A tryptophan is the most distinctive residue at this site on the IrrE N-terminal-like domain-containing protein from Cyclobacteriaceae. Its broad ring shares a helix with a proline and a leucine, forming a hydrophobic patch flanked by loops.

Target sequence: MNYQDQILSFLKEIGIPTVSSTLDDSTFLPGLKIDKGTLFYDPEKLKYPGDLLHEAGHIALMTKEEKETIAGNVKEFRPPGQDNEMGVMCWTYAALVHLGLPPEVVFHPDGYKGDSEMLIMEYTNGQYRGLPLLVWMELCDYETFPKMKKWIRS

The starting design, an 80-residue minibinder: KISKRELKEILKKFMEKNPGFKPKNFLEGDDAGFLLALLADEYLQMPPEDGSPSIDPIAVLKEIQSMSLEEIKEVIKEIV

A model of the two together, with the target as the first chain:
């Protein structure tokens, strides 16, 4: 079983739409595009299957209004300090634990401004960056994280 | 127990990281809760001042997120 298939199966189960398609080189991340609550991916261009989870995390944490308007780079649609990146990283860690995947699947060396190793160390030692955002969204509780109550923000 | 002074320091740190952030915009509806979640997350990322370990970070995070709208307003007035 490869990681991509496990991730895609999980996303289908929790209700995040994914579409396999051919994408050109204009996407913000290679082989990935968010458009109105749907995650498009190009199997030929996707280098890190964990980037599927990270981008799915952006969709999972969107409001209903955001799902209707956001396409491409999610940060460009949000005011300063409100890009939810920390919440997305925390959501993605919970997904890794749920699926039993190595943290390096998402926190890979070509991402996170070179901080992947530090992020892995922090999350595996219980220093959960972004957790207050997930608790505020009512997706989990402080005491039971990384166990999630729900995966999709209402 | 977190004080208004400590919350003020957390908010200042968050604003330094995020130029253009306007905390007054969060004083209505559920937006105050979101502001408190942002500040709780900032606290979690702050190193101890003198290298001392955090005593009970979950308790502090819960305390930040339980602050009243009136307390948040007072903290914002002192900065803005």
């Amino acid at each position: 079983m490869n990681y991509q298939d496990q991730i895609l199966s999980f996303l289908k189960e929790i209700g995040i739409p994914t579409v396999s398609s051919t994408l050109d080189d204009s996407t913000f991340l290679p082989g990935l595009k968010i458009d109105k609550g749907t995650l498009f991916y190009d199997p030929e261009k996707l280098k890190y299957p964990g980037d599927l989870l990270h981008e799915a995390g952006h969709i999972a944490l969107m409001t209903k209004e955001e799902k209707e308007t956001i396409a491409g780079n999610v940060k460009e649609f949000r005011p300063p300090g409100q890009d939810n990146e920390m919440g997305v990283m925390c959501w993605t860690y919970a997904a890794l634990v749920h699926l039993g995947l190595p943290p390096e699947v998402v926190f890979h060396p070509d991402g996170y401004k070179g901080d992947s190793e530090m992020l892995i160390m922090e999350y595996t030692n219980g220093q959960y960056r972004g957790l207050p955002l997930l608790v505020w969204m009512e997706l989990c509780d402080y005491e039971t994280f990384p166990k999630m109550k729900k995966w999709i923000r209402s | 127990k977190i004080s208004k002074r400590e919350l003020k320091e957390i908010l200042k740190k968050f604003m330094e990281k995020n130029p253009g952030f306007k905390p007054k915009n969060f004083l209505e509806g559920d937006d105050a809760g979101f502001l408190l979640a942002l500040l709780a997350d900032e606290y979690l990322q702050m190193p101890p001042e003198d290298g001392s370990p955090s005593i009970d970070p979950i308790a502090v995070l819960k305390e930040i997120q339980s602050m009243s709208l009136e307390e948040i307003k007072e903290v914002i007035k002192e900065i803005v």

At the start, the binder's second helix covered the target's P132, L133 and W136, while its third helix lay against the target's Y142. Its first helix and the following loop met the target around G81 and Q82. All structures and outcomes here were computed by a structure prediction model, not measured.

## D30V/A37W

Carrying D30V/A37W, the binder was predicted to bind far worse than the starting design. Both positions sat in its second helix, where D30 had grazed the target's W136 and A37 had nestled against L133 and W136. The variant could not be placed reliably. A tryptophan may have been too large for the alanine's space, though the two changes were not separated.

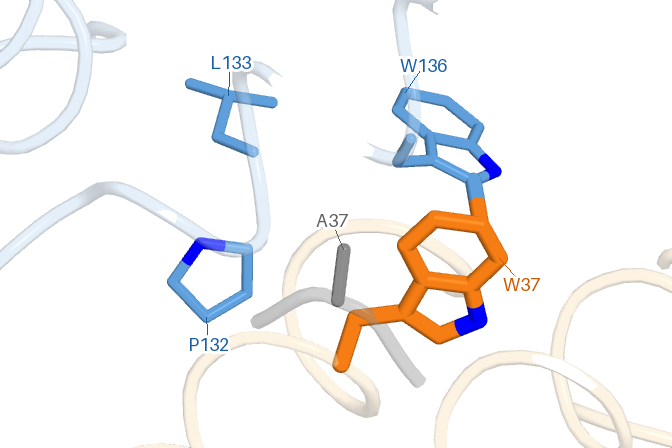
A37W beside the target's P132, L133 and W136, with the old side chain in gray, the new one in orange and target residues in blue. These views use one predicted model apiece and draw its polar contacts as dashes; the text counts only contacts that most of the models share.

## G33M/A37I/I58L

With G33M/A37I/I58L in place, predicted binding fell far below that of the current lead, still the starting design. The binder's G33 had skimmed the target's W136, A37 had met L133 and W136, and I58 in the third helix had rested on Y142. No dependable complex emerged. Crowding near W136 was plausible, but no single change could be blamed.

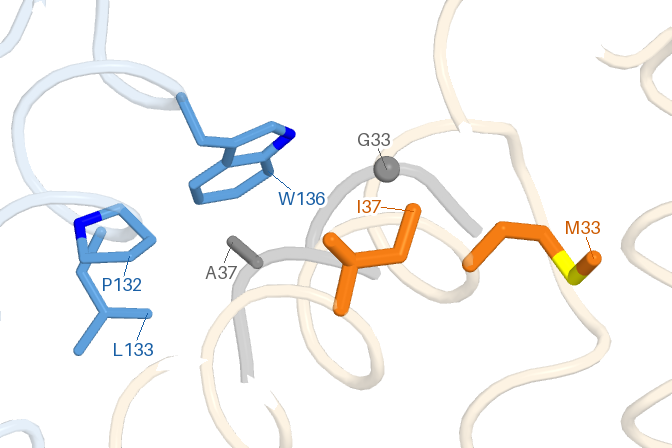
A37I and G33M laid onto the earlier design's pose, near the target's P132, L133 and W136.

## F21S/D30M

The F21S/D30M variant was expected to bind much less tightly than the current lead. The binder's loop residue F21 had only brushed the target's P80 and G81, as D30 had brushed W136. Such light contacts did not explain why the binding arrangement became uncertain. Perhaps the phenylalanine ring had supported the binder's own loop.

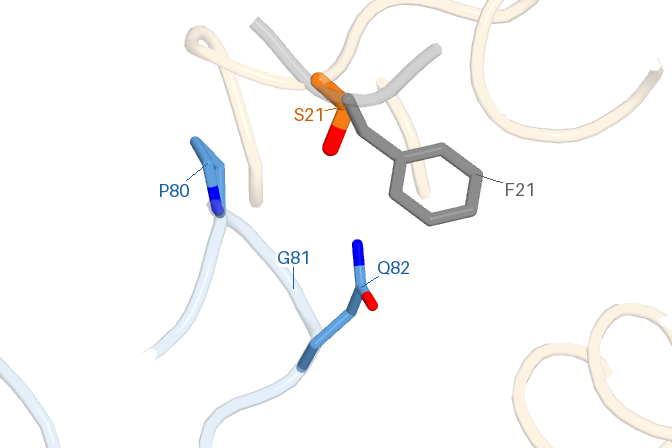
F21S laid onto the earlier design's pose, beside the target's P80, G81 and Q82.

## F26W

With F26W, predicted binding went down sharply. F26, in the same binder loop, had leaned on the target's Q82, and its replacement left no trustworthy model of the complex. Tryptophan is still aromatic, but its larger double ring may not have fitted the space.

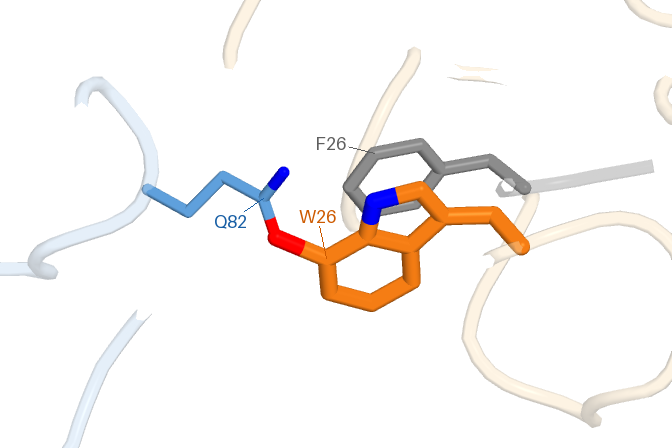
F26W next to the target's Q82.

## G33Y

Assessed for binding to the target, G33Y came out far weaker than the current lead in the prediction. The glycine had made only glancing contact with the target's W136. A tyrosine could in principle stack on that ring, but no convincing arrangement appeared, suggesting that a bulky aromatic group was hard to accommodate here.

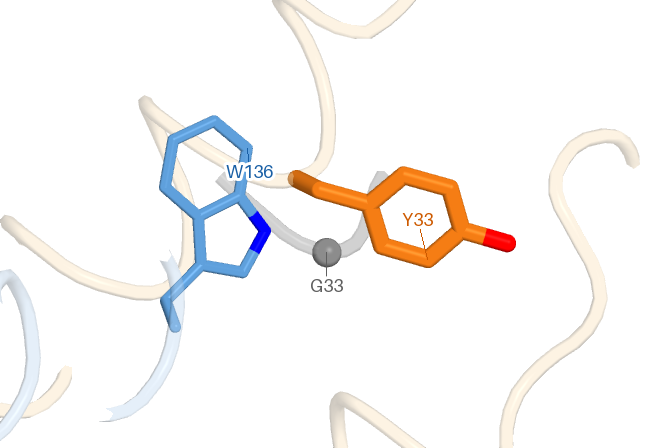
G33Y next to the target's W136.

## L61F

Next came L61F, which badly hurt predicted binding. L61, in the binder's third helix, had sat against the target's Y142. With phenylalanine there, the binder's position became uncertain. The larger, more rigid side chain may have kept this helix from settling onto the target.

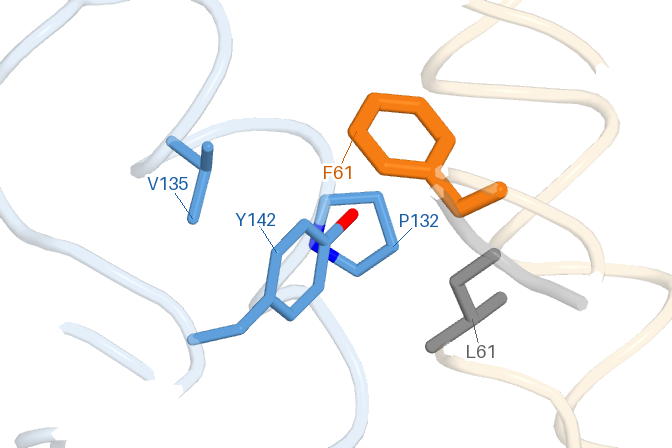
L61F among the target's P132, V135 and Y142.

## F14K

Carrying F14K, the binder was expected to bind far worse than the current lead. F14, in the first helix, had lain against the target's G81, where the lack of a side chain leaves the backbone accessible to a flat ring. A flexible, charged lysine was probably a poor substitute, and the model found no reliable fit.

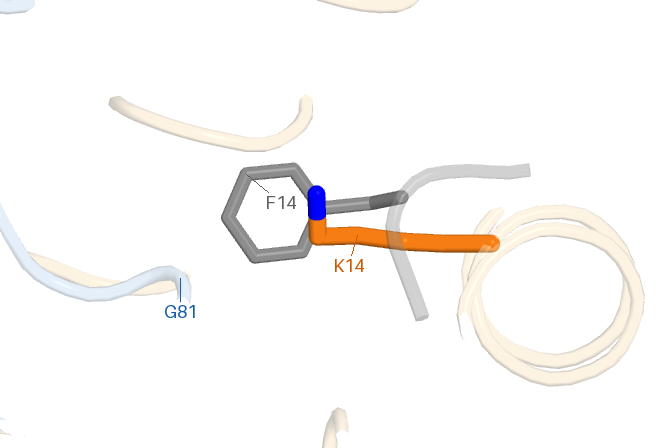
F14K next to the target's G81.

## F21Y

With F21Y in place, the modelled binder underperformed the current lead by a wide margin. The change added just a hydroxyl to a ring at the fringe of the target's P80 and G81, yet the complex lost its definition. The contacts offered no clear reason.

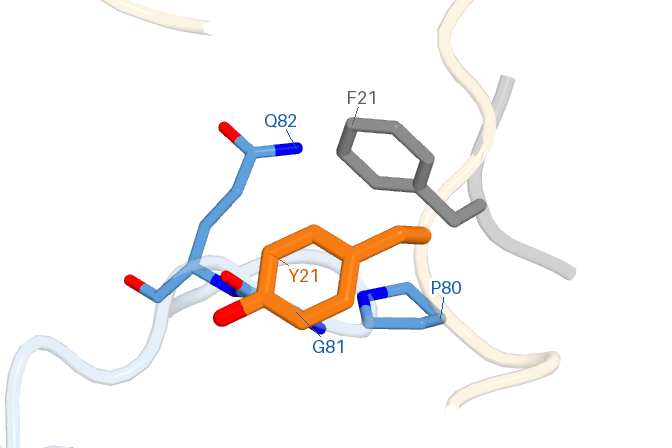
F21Y laid onto the earlier design's pose, near the target's P80, G81 and Q82.

## G20N

Taken alone, G20N was predicted to make binding much weaker. The asparagine turned the binder loop's faint contact with the target's P80 into real packing, and the binder's I58 gained contact with E143. However, the binder's F14 and N18 both lost their hold on the target's G81. Glycine may have allowed a loop shape that mattered more than the added contacts.

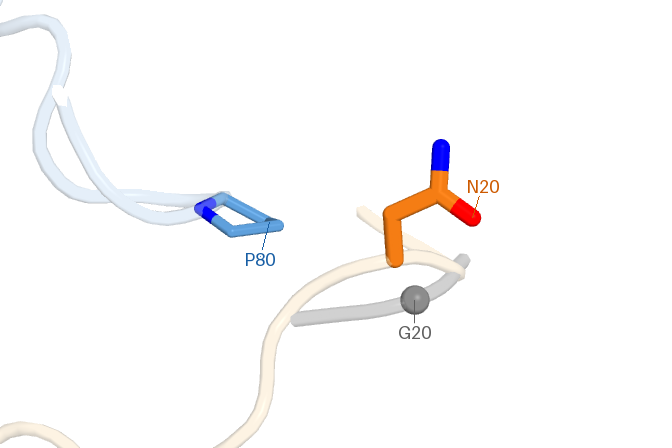
G20N beside the target's P80, with the old binder laid onto the new pose.

## D30P/L44K/K62G

For D30P/L44K/K62G, computed binding dropped steeply, and no clear complex remained. The binder's D30 had grazed the target's W136, L44 had met Y128, and K62 had lain along Y142 while forming a salt bridge with E143. Each change carried a risk: proline can strain a helix, lysine put charge at a hydrophobic contact, and glycine removed the salt bridge's positive partner.

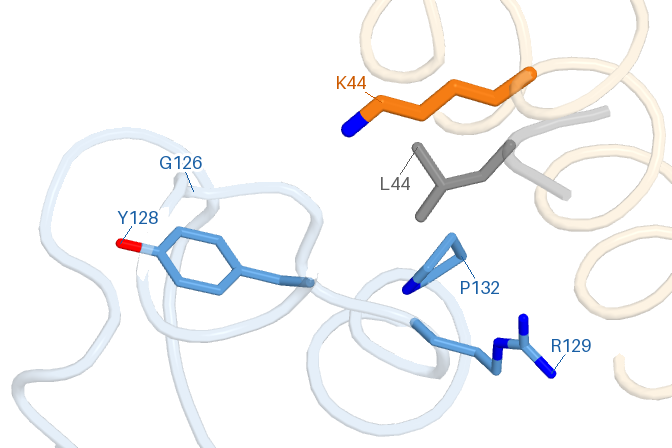
L44K among the target's G126, Y128, R129 and P132.

## F26Y/G33F

When F26Y/G33F was assessed, it was predicted to bind far less strongly than the current lead. The changes enlarged both the binder's ring against the target's Q82 and the tiny residue beside W136, and the new contacts could not be established. Either might have been responsible, since larger aromatics at each position had already fared poorly alone.

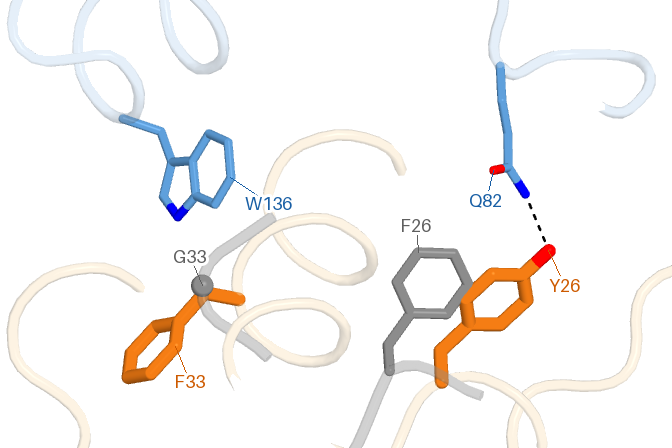
F26Y and G33F with the target's Q82 and W136.

## G33V

Then there was G33V, which greatly hurt predicted binding and left the binder without a well-defined position. Valine is much smaller than the rings already tried beside the target's W136. It branches close to the backbone, however, which may have crowded that spot or unsettled the binder's helix.

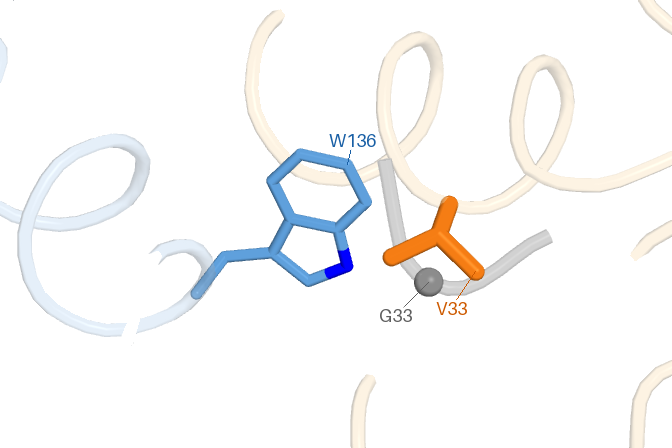
G33V next to the target's W136.

## F34A

Carrying F34A, the binder bound far worse than the current lead in the model. F34 had reached from the second helix to the target's Q82, L133 and W136, linking the loop to the hydrophobic patch. Alanine is too short to span that surface, which probably explained why no credible complex formed.

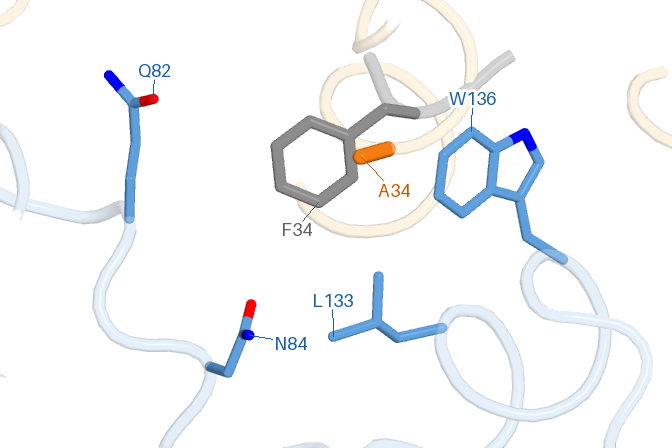
F34A among the target's Q82, N84, L133 and W136.

## F34Y/S54P

With F34Y/S54P in place, the binder was predicted to outperform the starting design, and it became the current lead. Y34 kept the ring's contacts with the target's Q82, L133 and W136 and added a hydrogen bond to N84. Binder position 54 had no lasting target contact before or after, although proline may have stiffened its loop. Either change could have contributed, and both were carried forward.

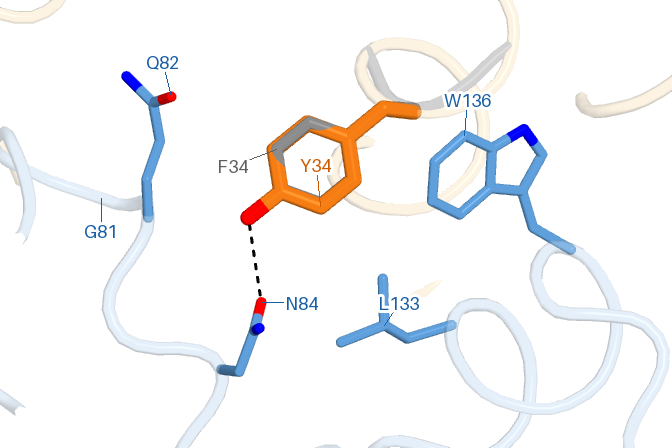
F34Y among the target's G81, Q82, N84, L133 and W136.

## L61A

Added on its own to the current lead, L61A was expected to tighten binding, and it was kept. Leucine had pressed on the target's Y142, whereas alanine only skimmed P132 and Y142. Elsewhere, the binder's I58 gained contact with the target's Y128, and Q45 traded a hydrogen bond to R129 for packing against M86. Together with L61F, this suggested that less bulk here let the helices settle more favorably.

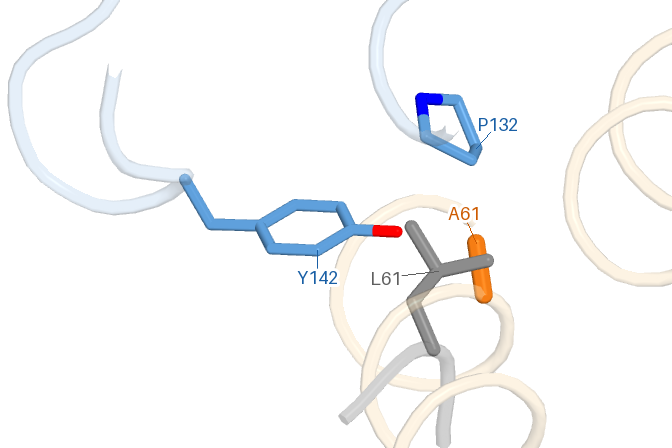
L61A beside the target's P132 and Y142.

## Q45Y/Q65R

With Q45Y/Q65R, predicted binding fell a long way. In the second helix, Q45 had touched the target's M86 and R129; tyrosine left M86 but hydrogen-bonded to R129 and the backbone of Q127. In the third, Q65 had packed against and hydrogen-bonded to the target's P132 and Y142, while arginine merely brushed V135 and Y142.

The binder's A37 and L38 also lost the target's L133, and I58 lost Y128. Losing Q65's compact amide, both a hydrogen bond donor and an acceptor, was a plausible cause, but neither change was tested alone.

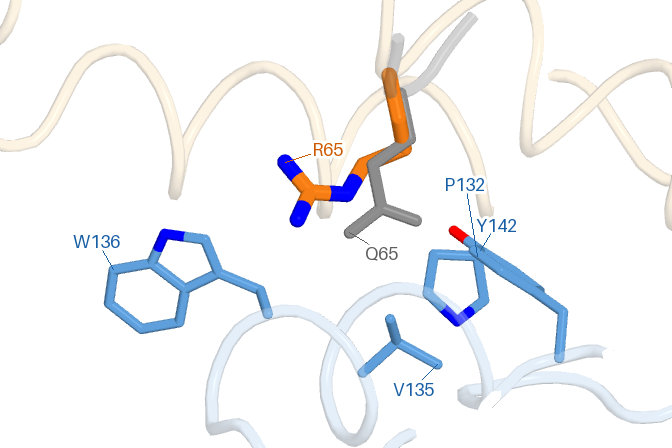
Q65R among the target's P132, V135, W136 and Y142.

## G33N/P57R/S68T

On assessment, G33N/P57R/S68T was predicted to bind more strongly than the current lead, and replaced it. N33 touched the target's W136 only lightly, as glycine had, but the binder's D30 now packed against that tryptophan and hydrogen-bonded to it. In the third helix, R57 just reached the target's Q127, where proline had made no lasting contact. Loop position 68 stayed off the interface.

A small polar amide may have suited position 33 better than the more hydrophobic side chains tried earlier. Still, the lead had changed since then, and the credit could not be divided among the three changes.

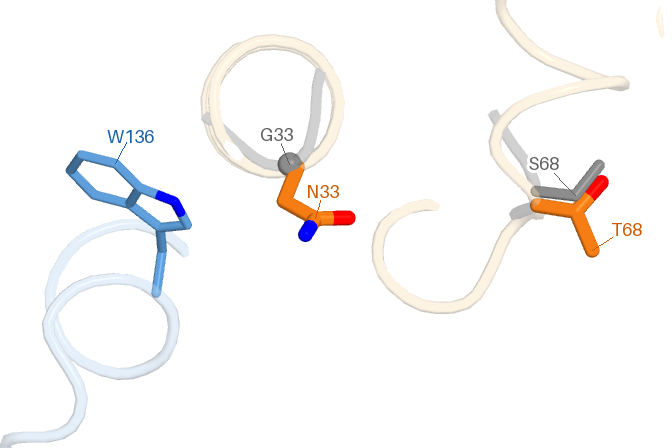
G33N and S68T, shown with the target's W136.

## I58L

As for I58L, it made little difference to predicted binding and was not kept. The binder's isoleucine had contacted the target's Y128 and Y142, while leucine retained only Y128. A similarly sized hydrophobic side chain apparently sufficed, hinting that the earlier G33M/A37I/I58L loss had come from the other changes.

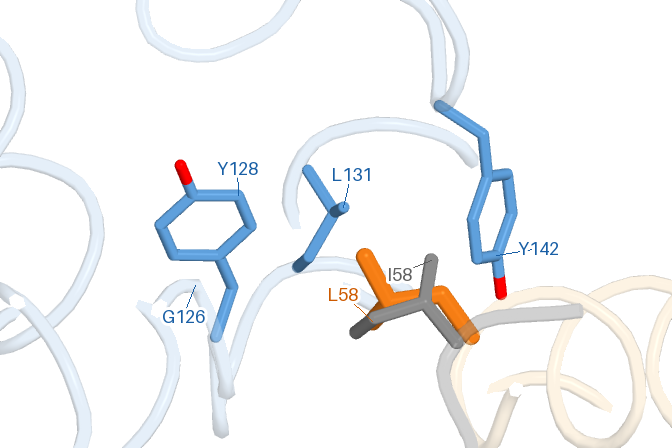
I58L among the target's G126, Y128, L131 and Y142.

## I55P/M67F

Carrying I55P/M67F, the binder was predicted to bind much like the current lead, which stayed in place. Neither loop position made lasting contact with the target before or after. The binder's D41 gained contact with the target's M86 while L44 lost contact with R129, shifts that may have been minor or offset each other.

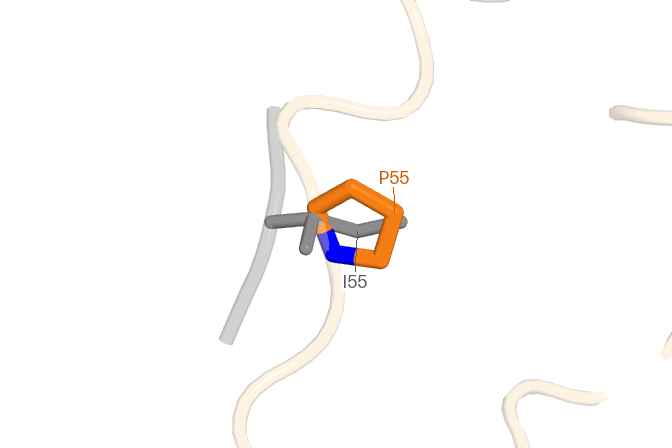
I55P, with no target residue close enough to be drawn.

## The overall best design

The best design combined G33N/F34Y/S54P/P57R/L61A/S68T. It was predicted to bind far better than the start, with a confidently modelled interface.

Final sequence: KISKRELKEILKKFMEKNPGFKPKNFLEGDDANYLLALLADEYLQMPPEDGSPPIDRIAVAKEIQSMTLEEIKEVIKEIV

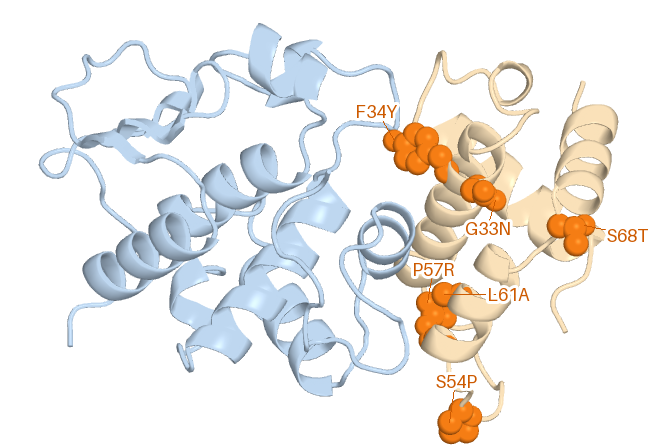
The whole final complex, with the target in pale blue, the binder in pale orange and side chains that differ from the start as orange spheres.

## What this target wants

The predictions favored a binder helix fitted closely over the target's P132, L133 and W136, with small alanines at 37 and 40, a leucine at 38 and an aromatic ring at 34. Tyrosine served there, although its hydrogen bond to the target's N84 was absent from the final complex. Around this core, the binder's D30 hydrogen-bonded to W136 and D41 to the backbone of G130, while L44 rested on the target's R129 and P132, and Q45 on M86.

On the third helix, the favored pattern was an aliphatic residue at 58, a small one at 61, a lysine at 62 paired with the target's E143, and a glutamine at 65 bonded to Y142 and the backbone of P132. On the other flank, the binder's F14, N18 and F26 held the target's loop from P80 to Q82, and the predictions favored leaving the nearby G20 and F21 alone.

They disfavored hydrophobic or aromatic side chains at binder position 33, extra bulk at 26 or 61, and removing the rings at 14 or 34. Enlarging A37 or replacing D30, L44, Q45, K62 or Q65 also looked risky, though those changes were only tried alongside others.